Researcher: The target is a bacterial glutathione S-transferase: MAPASDTTLRIEDAVNDLCPWSGKPIVPEALTLYNGAVVGFCDAACRDKFARAVASFEDALRARRVANAGLHQ

The starting nanobody, numbered sequentially rather than by an antibody scheme, is: QVQLVQSGGGLVQAGGSLRLSCAASVRASNIPSMGWYRQAPGKQRELVADILANGSTKYADSGKGRFTISRDNAKNTVYLQMNRLKPEDTAVYYCHALALGGSIHGAWGQGTQVTVSS

The two are predicted to dock like this:
Amino acid sequence: MAPASDTTLRIEDAVNDLCPWSGKPIVPEALTLYNGAVVGFCDAACRDKFARAVASFEDALRARRVANAGLHQ
Amino acid sequence: QVQLVQSGGGLVQAGGSLRLSCAASVRASNIPSMGWYRQAPGKQRELVADILANGSTKYADSGKGRFTISRDNAKNTVYLQMNRLKPEDTAVYYCHALALGGSIHGAWGQGTQVTVSS
Repeated sequence: MAPASDTTLRIEDAVNDLCPWSGKPIVPEALTLYNGAVVGFCDAACRDKFARAVASFEDALRARRVANAGLHQ
Repeated sequence: QVQLVQSGGGLVQAGGSLRLSCAASVRASNIPSMGWYRQAPGKQRELVADILANGSTKYADSGKGRFTISRDNAKNTVYLQMNRLKPEDTAVYYCHALALGGSIHGAWGQGTQVTVSS
């Protein structure tokens, strides 16, 4: 039995059937986690694009909270 | 599912300019990515430009230097300013958004025709 640190994400756990970029079926080789949910993609490039988009979104939310909290820091 | 509504487009002479707009029909949601694609008759849909929530942009070579993508995060609206238009820019232009609210999905706008006459 593999150690818990080697746990592989499973396609049957994915919350989506279709790649949100291409609309093609997801594949087991292109999975990631988002907020504890497994998300699937049609290829690794789409998975990596999703990760960059999410990171960018989280950065934008952080910047927005700083701006809304006040302009004098 | 997020719905995207496009506006802009139309017929313009070569060398002219157009500005495309695309807005999410629901109030602001988790939309990490918005972008523009185009499809000319007999060709596959291709990326024109995309923009991430933090303002990071990417442009296809065909429009680089002539097209500018921008977004208003508060309105979940993306714009494409197209300058120095050429007949080869003639296509149906579609906006796309990655949405995270509710289900995780990609949404597409209805498409708008851009026709550049010589």

Modeller: All structures and outcomes here are computed, and none is measured.

Researcher: What does P32W+N54S+H96W do to the binder in the first round?

Modeller: It ranks far lower than the start. Originally, P32 in CDR1 rests against target A53 and F57, N54 in CDR2 hydrogen-bonds to target S56, and H96 in CDR3 touches target W21 and hydrogen-bonds to the P20 backbone. The variant cannot be placed reliably. Two tryptophans may crowd these sites, but no single substitution can be blamed.

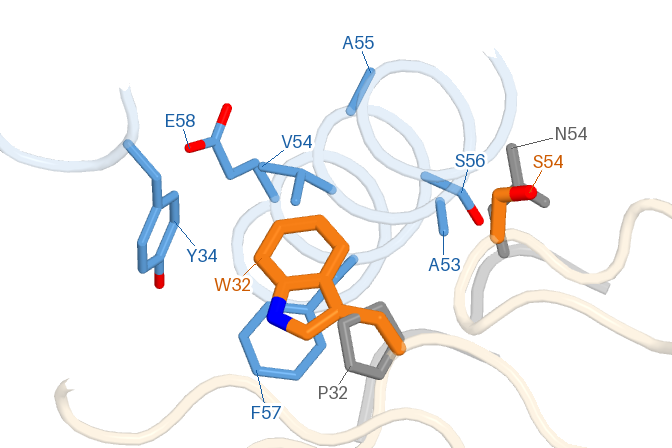
N54S and P32W overlaid on the earlier pose near target A53, S56 and F57, with old side chains gray, new ones orange and target residues blue. Only one of the repeated predictions is pictured each time, with dashes for its possible hydrogen bonds; only those that persist from model to model count as bonds in the text.

Researcher: What about N30S+A53I?

Modeller: That scores below the start. Shortening binder N30 to serine nearly removes its contact with target F57. Binder I53 still meets that ring but lacks alanine's backbone hydrogen bond to target S56. Either loss could matter.

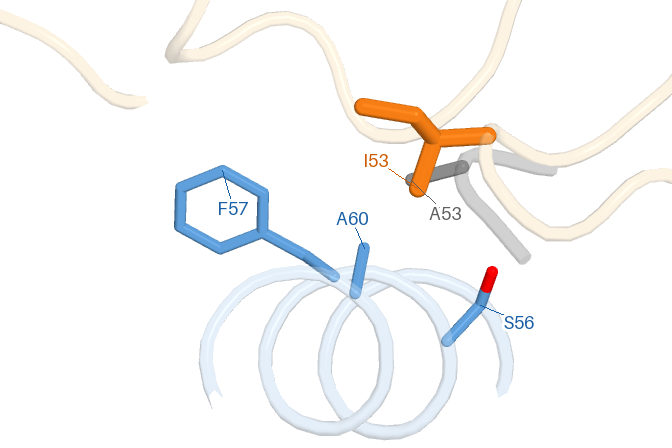
Binder A53I beside target S56, F57 and A60.

Researcher: And A53I+G106V?

Modeller: It is expected to hurt greatly. In the start, binder A53 and G106 make backbone hydrogen bonds to target S56 and P20, respectively. Branched side chains might disturb that arrangement here, though there is no dependable pose to check.

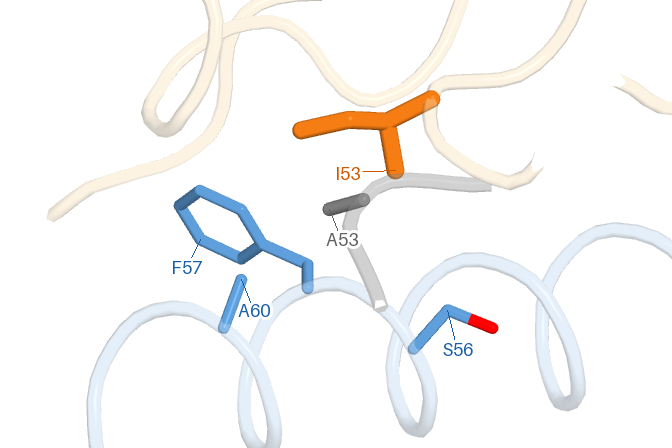
Binder A53I with target S56, F57 and A60.

Researcher: How does S33M+G106V fare?

Modeller: It ranks far below the start. Binder S33 originally lies against target W21, next to the P20 that binder G106 holds. Both substitutions add bulk at this target loop, but the new contacts are too uncertain to interpret.

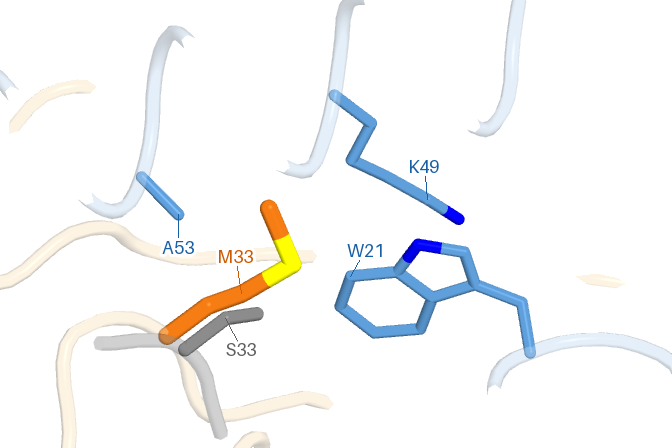
S33M near target W21, K49 and A53.

Researcher: Suppose the pair is S33M+I104M?

Modeller: It is computed to be strongly unfavorable, so the start remains the best design so far. Binder I104 sits in a hydrophobic patch of target Y34, V39 and F50, with binder S33 on target W21. Methionine is also hydrophobic, yet no trustworthy pose emerges, and the contacts do not explain why.

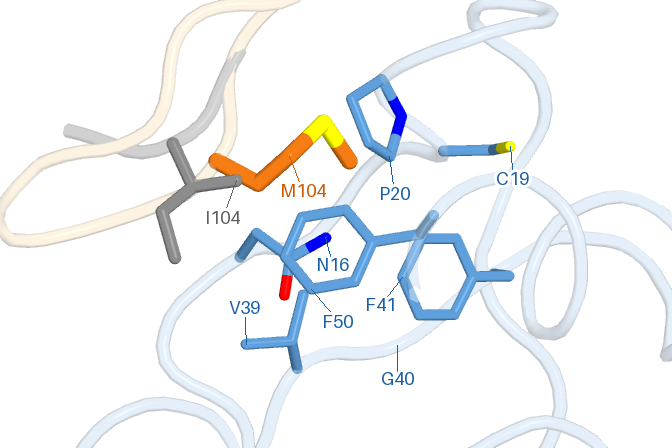
I104M overlaid on the earlier pose near target P20, V39, F41 and F50.

Researcher: What happens with P32A+S33M+I104M?

Modeller: It ranks higher and becomes the best design so far. Binder A32 keeps proline's contacts with target A53 and F57, while M33 reaches target K49 and A53 instead of W21. Binder M104 leaves target Y34, keeps V39 and F50, and adds N16, P20 and F41. Binder D50 switches its salt bridge from target K49 to R52, which also lies near the like-charged binder K58.

Only P32A separates this from the previous variant, so it makes the difference alongside these methionines. Removing proline's rigid ring may let CDR1 adjust to the longer side chains.

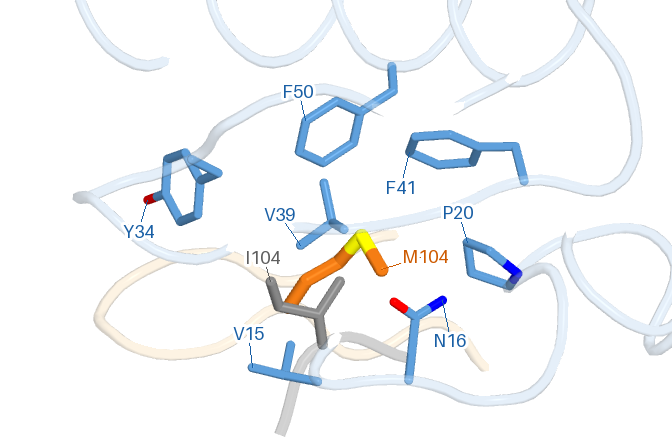
I104M among target N16, P20, V39, F41 and F50.

Researcher: Building on that, what does M33W+G101V do?

Modeller: It scores far below the new best, with no reliable placement. Binder M33 fits against target K49 and A53, where a rigid indole may be too large. Binder G101 only grazes target Y34 and F57, but valine could restrict how CDR3 bends.

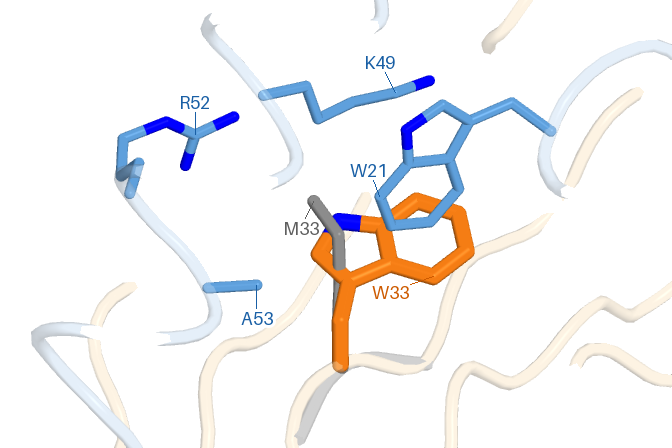
M33W near target W21, K49, R52 and A53.

Researcher: And L98I+G102Y?

Modeller: That is expected to hurt badly. Binder L98 nestles against target W21 and F50, while binder G102 skims target Y34 and N35. The variant's binding geometry is unresolved. Branching nearer the backbone at 98 or losing glycine's flexibility at 102 might distort CDR3.

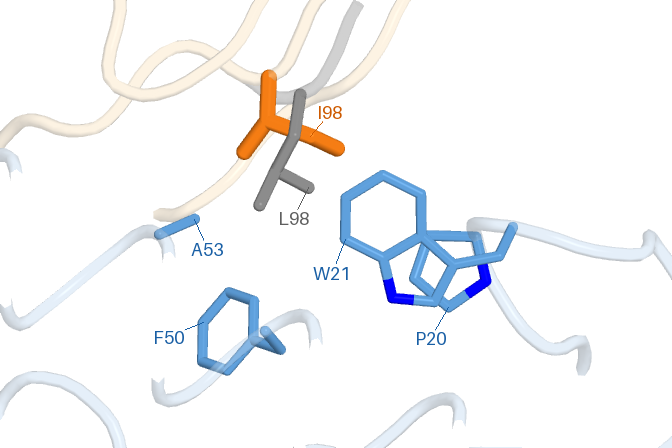
L98I beside target P20, W21 and F50.

Researcher: How about A32F+K58E?

Modeller: It ranks much lower and yields no convincing pose. Glutamate should relieve the repulsion between binder K58 and target R52, but phenylalanine may overfill the space binder A32 occupies against target A53 and F57. That would fit the P32W result, although neither aromatic appears alone.

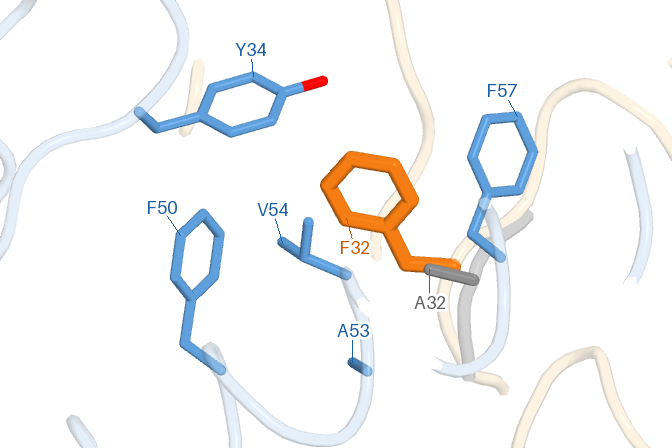
A32F near target F50, A53, V54 and F57.

Researcher: What comes of S29T+K58G?

Modeller: The pair is computed to be very unfavorable. Binder T29 still brushes target F57 but loses serine's faint contact with R64. Binder G58 removes the like charge near target R52. Elsewhere, binder D50 returns to target K49, binder M104 loses target F41, and binder H96 loses a hydrogen bond to target W21, although W21 gains other packing. Glycine may loosen CDR2, but these mixed changes leave the cause open.

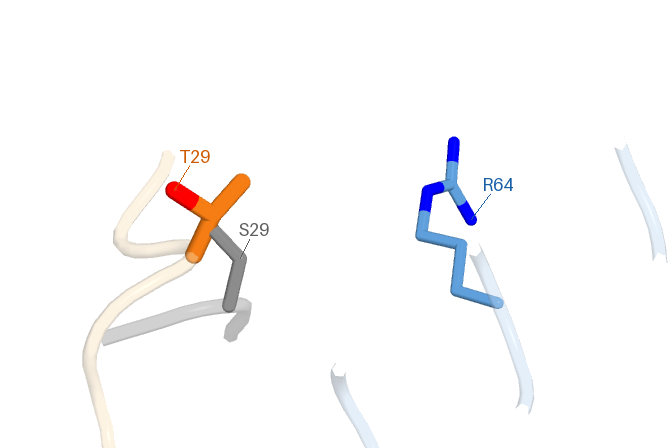
S29T with target R64.

Researcher: What does A53I+G106V do on the current background?

Modeller: It scores above the best design so far and is carried forward. Binder I53 trades the backbone hydrogen bond to target S56 for packing against it, and keeps F57. Binder V106 covers target P20 and W21, where glycine by now hardly reaches P20. Binder M33 and Y37 also settle against target W21, and binder D50 pairs with target K49 instead of R52, while binder H96 loses its bond to target P20.

Burying more of that hydrophobic loop plausibly outweighs the lost bonds. The same pair ranks far lower on the starting design, so its value depends on P32A+S33M+I104M, wholly or in part.

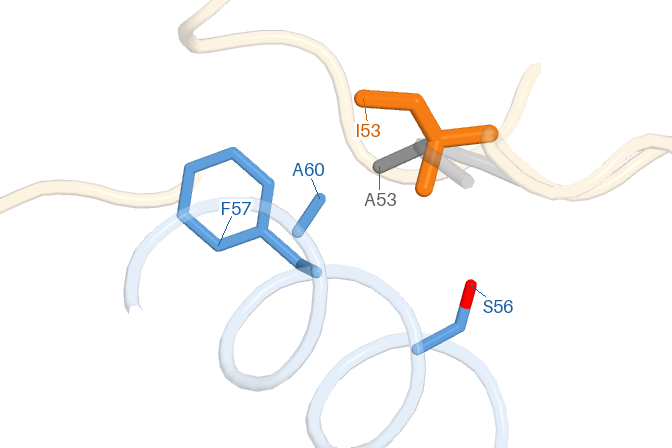
Binder A53I alongside target S56, F57 and A60.

Researcher: Where does L52D+L98V land?

Modeller: It ranks about level and is not kept. Binder L52 lies along target R52, A53 and S56, whereas aspartate hydrogen-bonds to S56. The shorter binder V98 retains target W21 but loses F50. Binder Y37 and H96 gain hydrogen bonds to the target backbone, while binder A32 and M33 lose some packing. Polar gains may offset the hydrophobic losses.

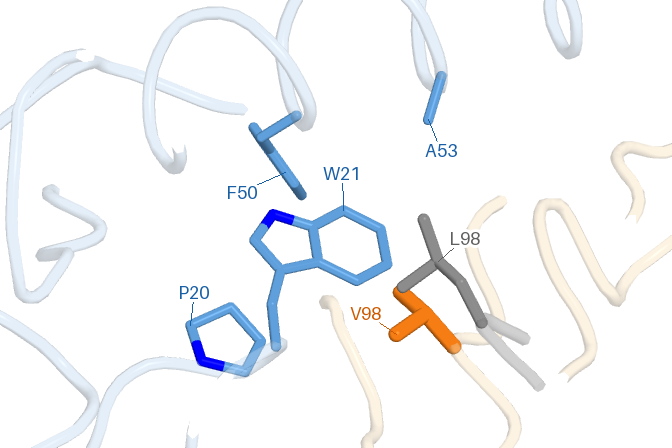
L98V near target P20, W21 and F50.

Researcher: And L100S+G101T?

Modeller: That scores far below the best design so far. Binder L100 spans target Y34, F50, V54 and F57, of which serine keeps only F57. Binder T101 loses glycine's backbone hydrogen bond to target Y34, and packing around target W21 thins. A small polar residue probably covers this hydrophobic surface poorly, though threonine may share the blame.

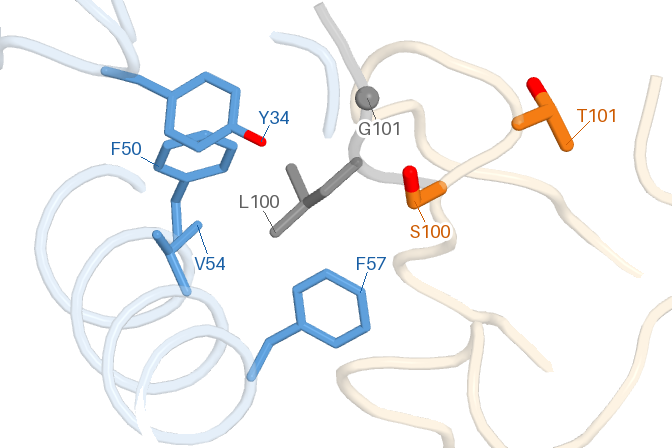
L100S+G101T with target Y34, F50, V54 and F57.

Researcher: What is the effect of S29F+M104V+V106F?

Modeller: It is expected to hurt. Binder F29 meets target R64, where serine only grazes F57. Binder V104 gives up target P20 and F41 while gaining Y34, and binder F106 extends beyond target P20 and W21 to V39 and F50. Meanwhile, binder L98 loses target W21. The added aromatic contacts apparently fail to repay those losses.

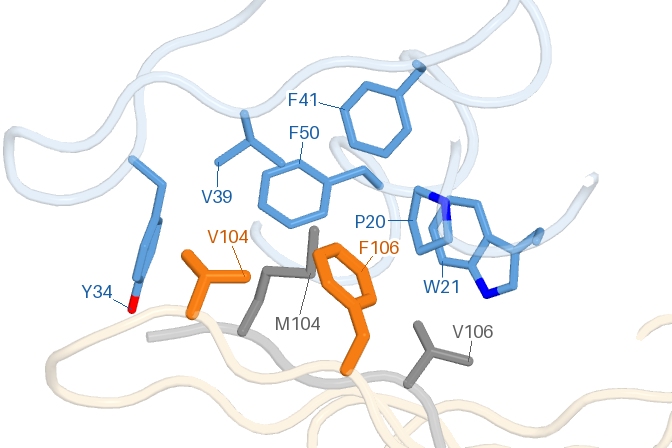
M104V and V106F among target P20, W21, V39, F41 and F50.

Researcher: How does K58D+S103V compare?

Modeller: It is computed to be favorable and becomes the best design so far. Neither lysine nor aspartate at binder 58 holds a lasting target contact, and binder V103, like serine, just brushes target Y34. Elsewhere, binder D50 gains packing against target K49, and binder G101 adds a backbone hydrogen bond to target N35. The benefit may be indirect, through charge or loop shape, and cannot be assigned to either substitution.

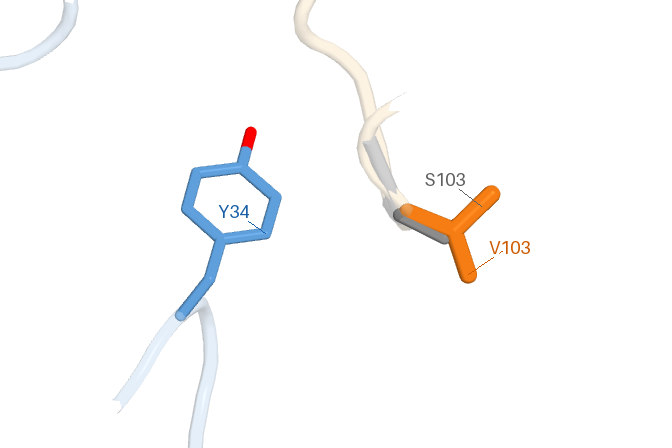
S103V beside target Y34.

Researcher: What about I31W+V106A?

Modeller: It ranks far lower. Binder I31 lightly touches target F57, and tryptophan finds no stable partner. Binder A106 scarcely reaches target P20 and gives up valine's contact with W21, while binder H96 loses its hydrogen bond to that tryptophan. This suggests valine's coverage matters here, though I31W may contribute.

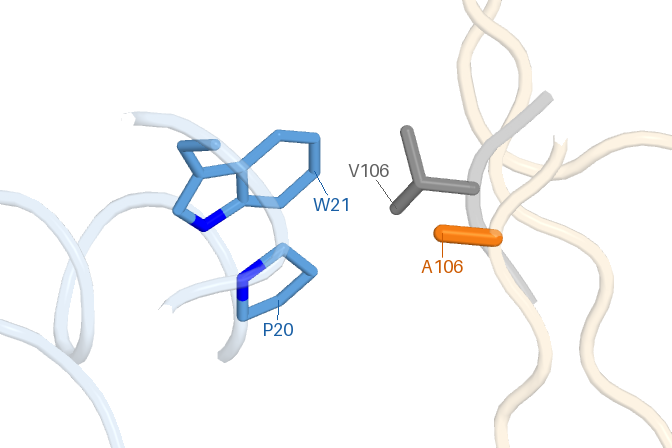
V106A beside target P20 and W21.

Researcher: Which design is best overall?

Modeller: The one carrying P32A+S33M+A53I+K58D+S103V+I104M+G106V, which ranks far higher than the start and has a confidently predicted interface: QVQLVQSGGGLVQAGGSLRLSCAASVRASNIAMMGWYRQAPGKQRELVADILINGSTDYADSGKGRFTISRDNAKNTVYLQMNRLKPEDTAVYYCHALALGGVMHVAWGQGTQVTVSS

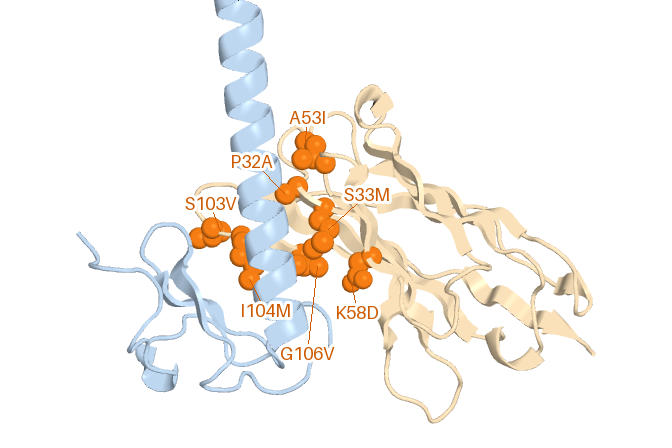
The final complex, with the target pale blue, the binder pale orange and side chains that differ from the start as orange spheres.

Researcher: What does this target want from a binder?

Modeller: The predictions favor medium-sized hydrophobic side chains over its aromatic surface. In CDR3, that means L98 against target W21 and F50, L100 across target Y34, F50, V54 and F57, M104 reaching target V39 and F41, and V106 over target P20 and W21. They also favor a small binder A32 beside a flexible M33, with binder L52 and I53 along the target helix around S56.

Polar contacts surround this core. Binder D50 forms a salt bridge with target K49, binder N54 and H96 hydrogen-bond to target S56 and W21 respectively, and the backbones of binder G101 and G102 engage target N35.

The predictions argue against aromatics at binder 32 or 33, a small polar residue at 100, shrinking V106 and replacing those two glycines, although all of this evidence comes from combined substitutions. Added bulk is expected to help only when the rest of the binder can accommodate it.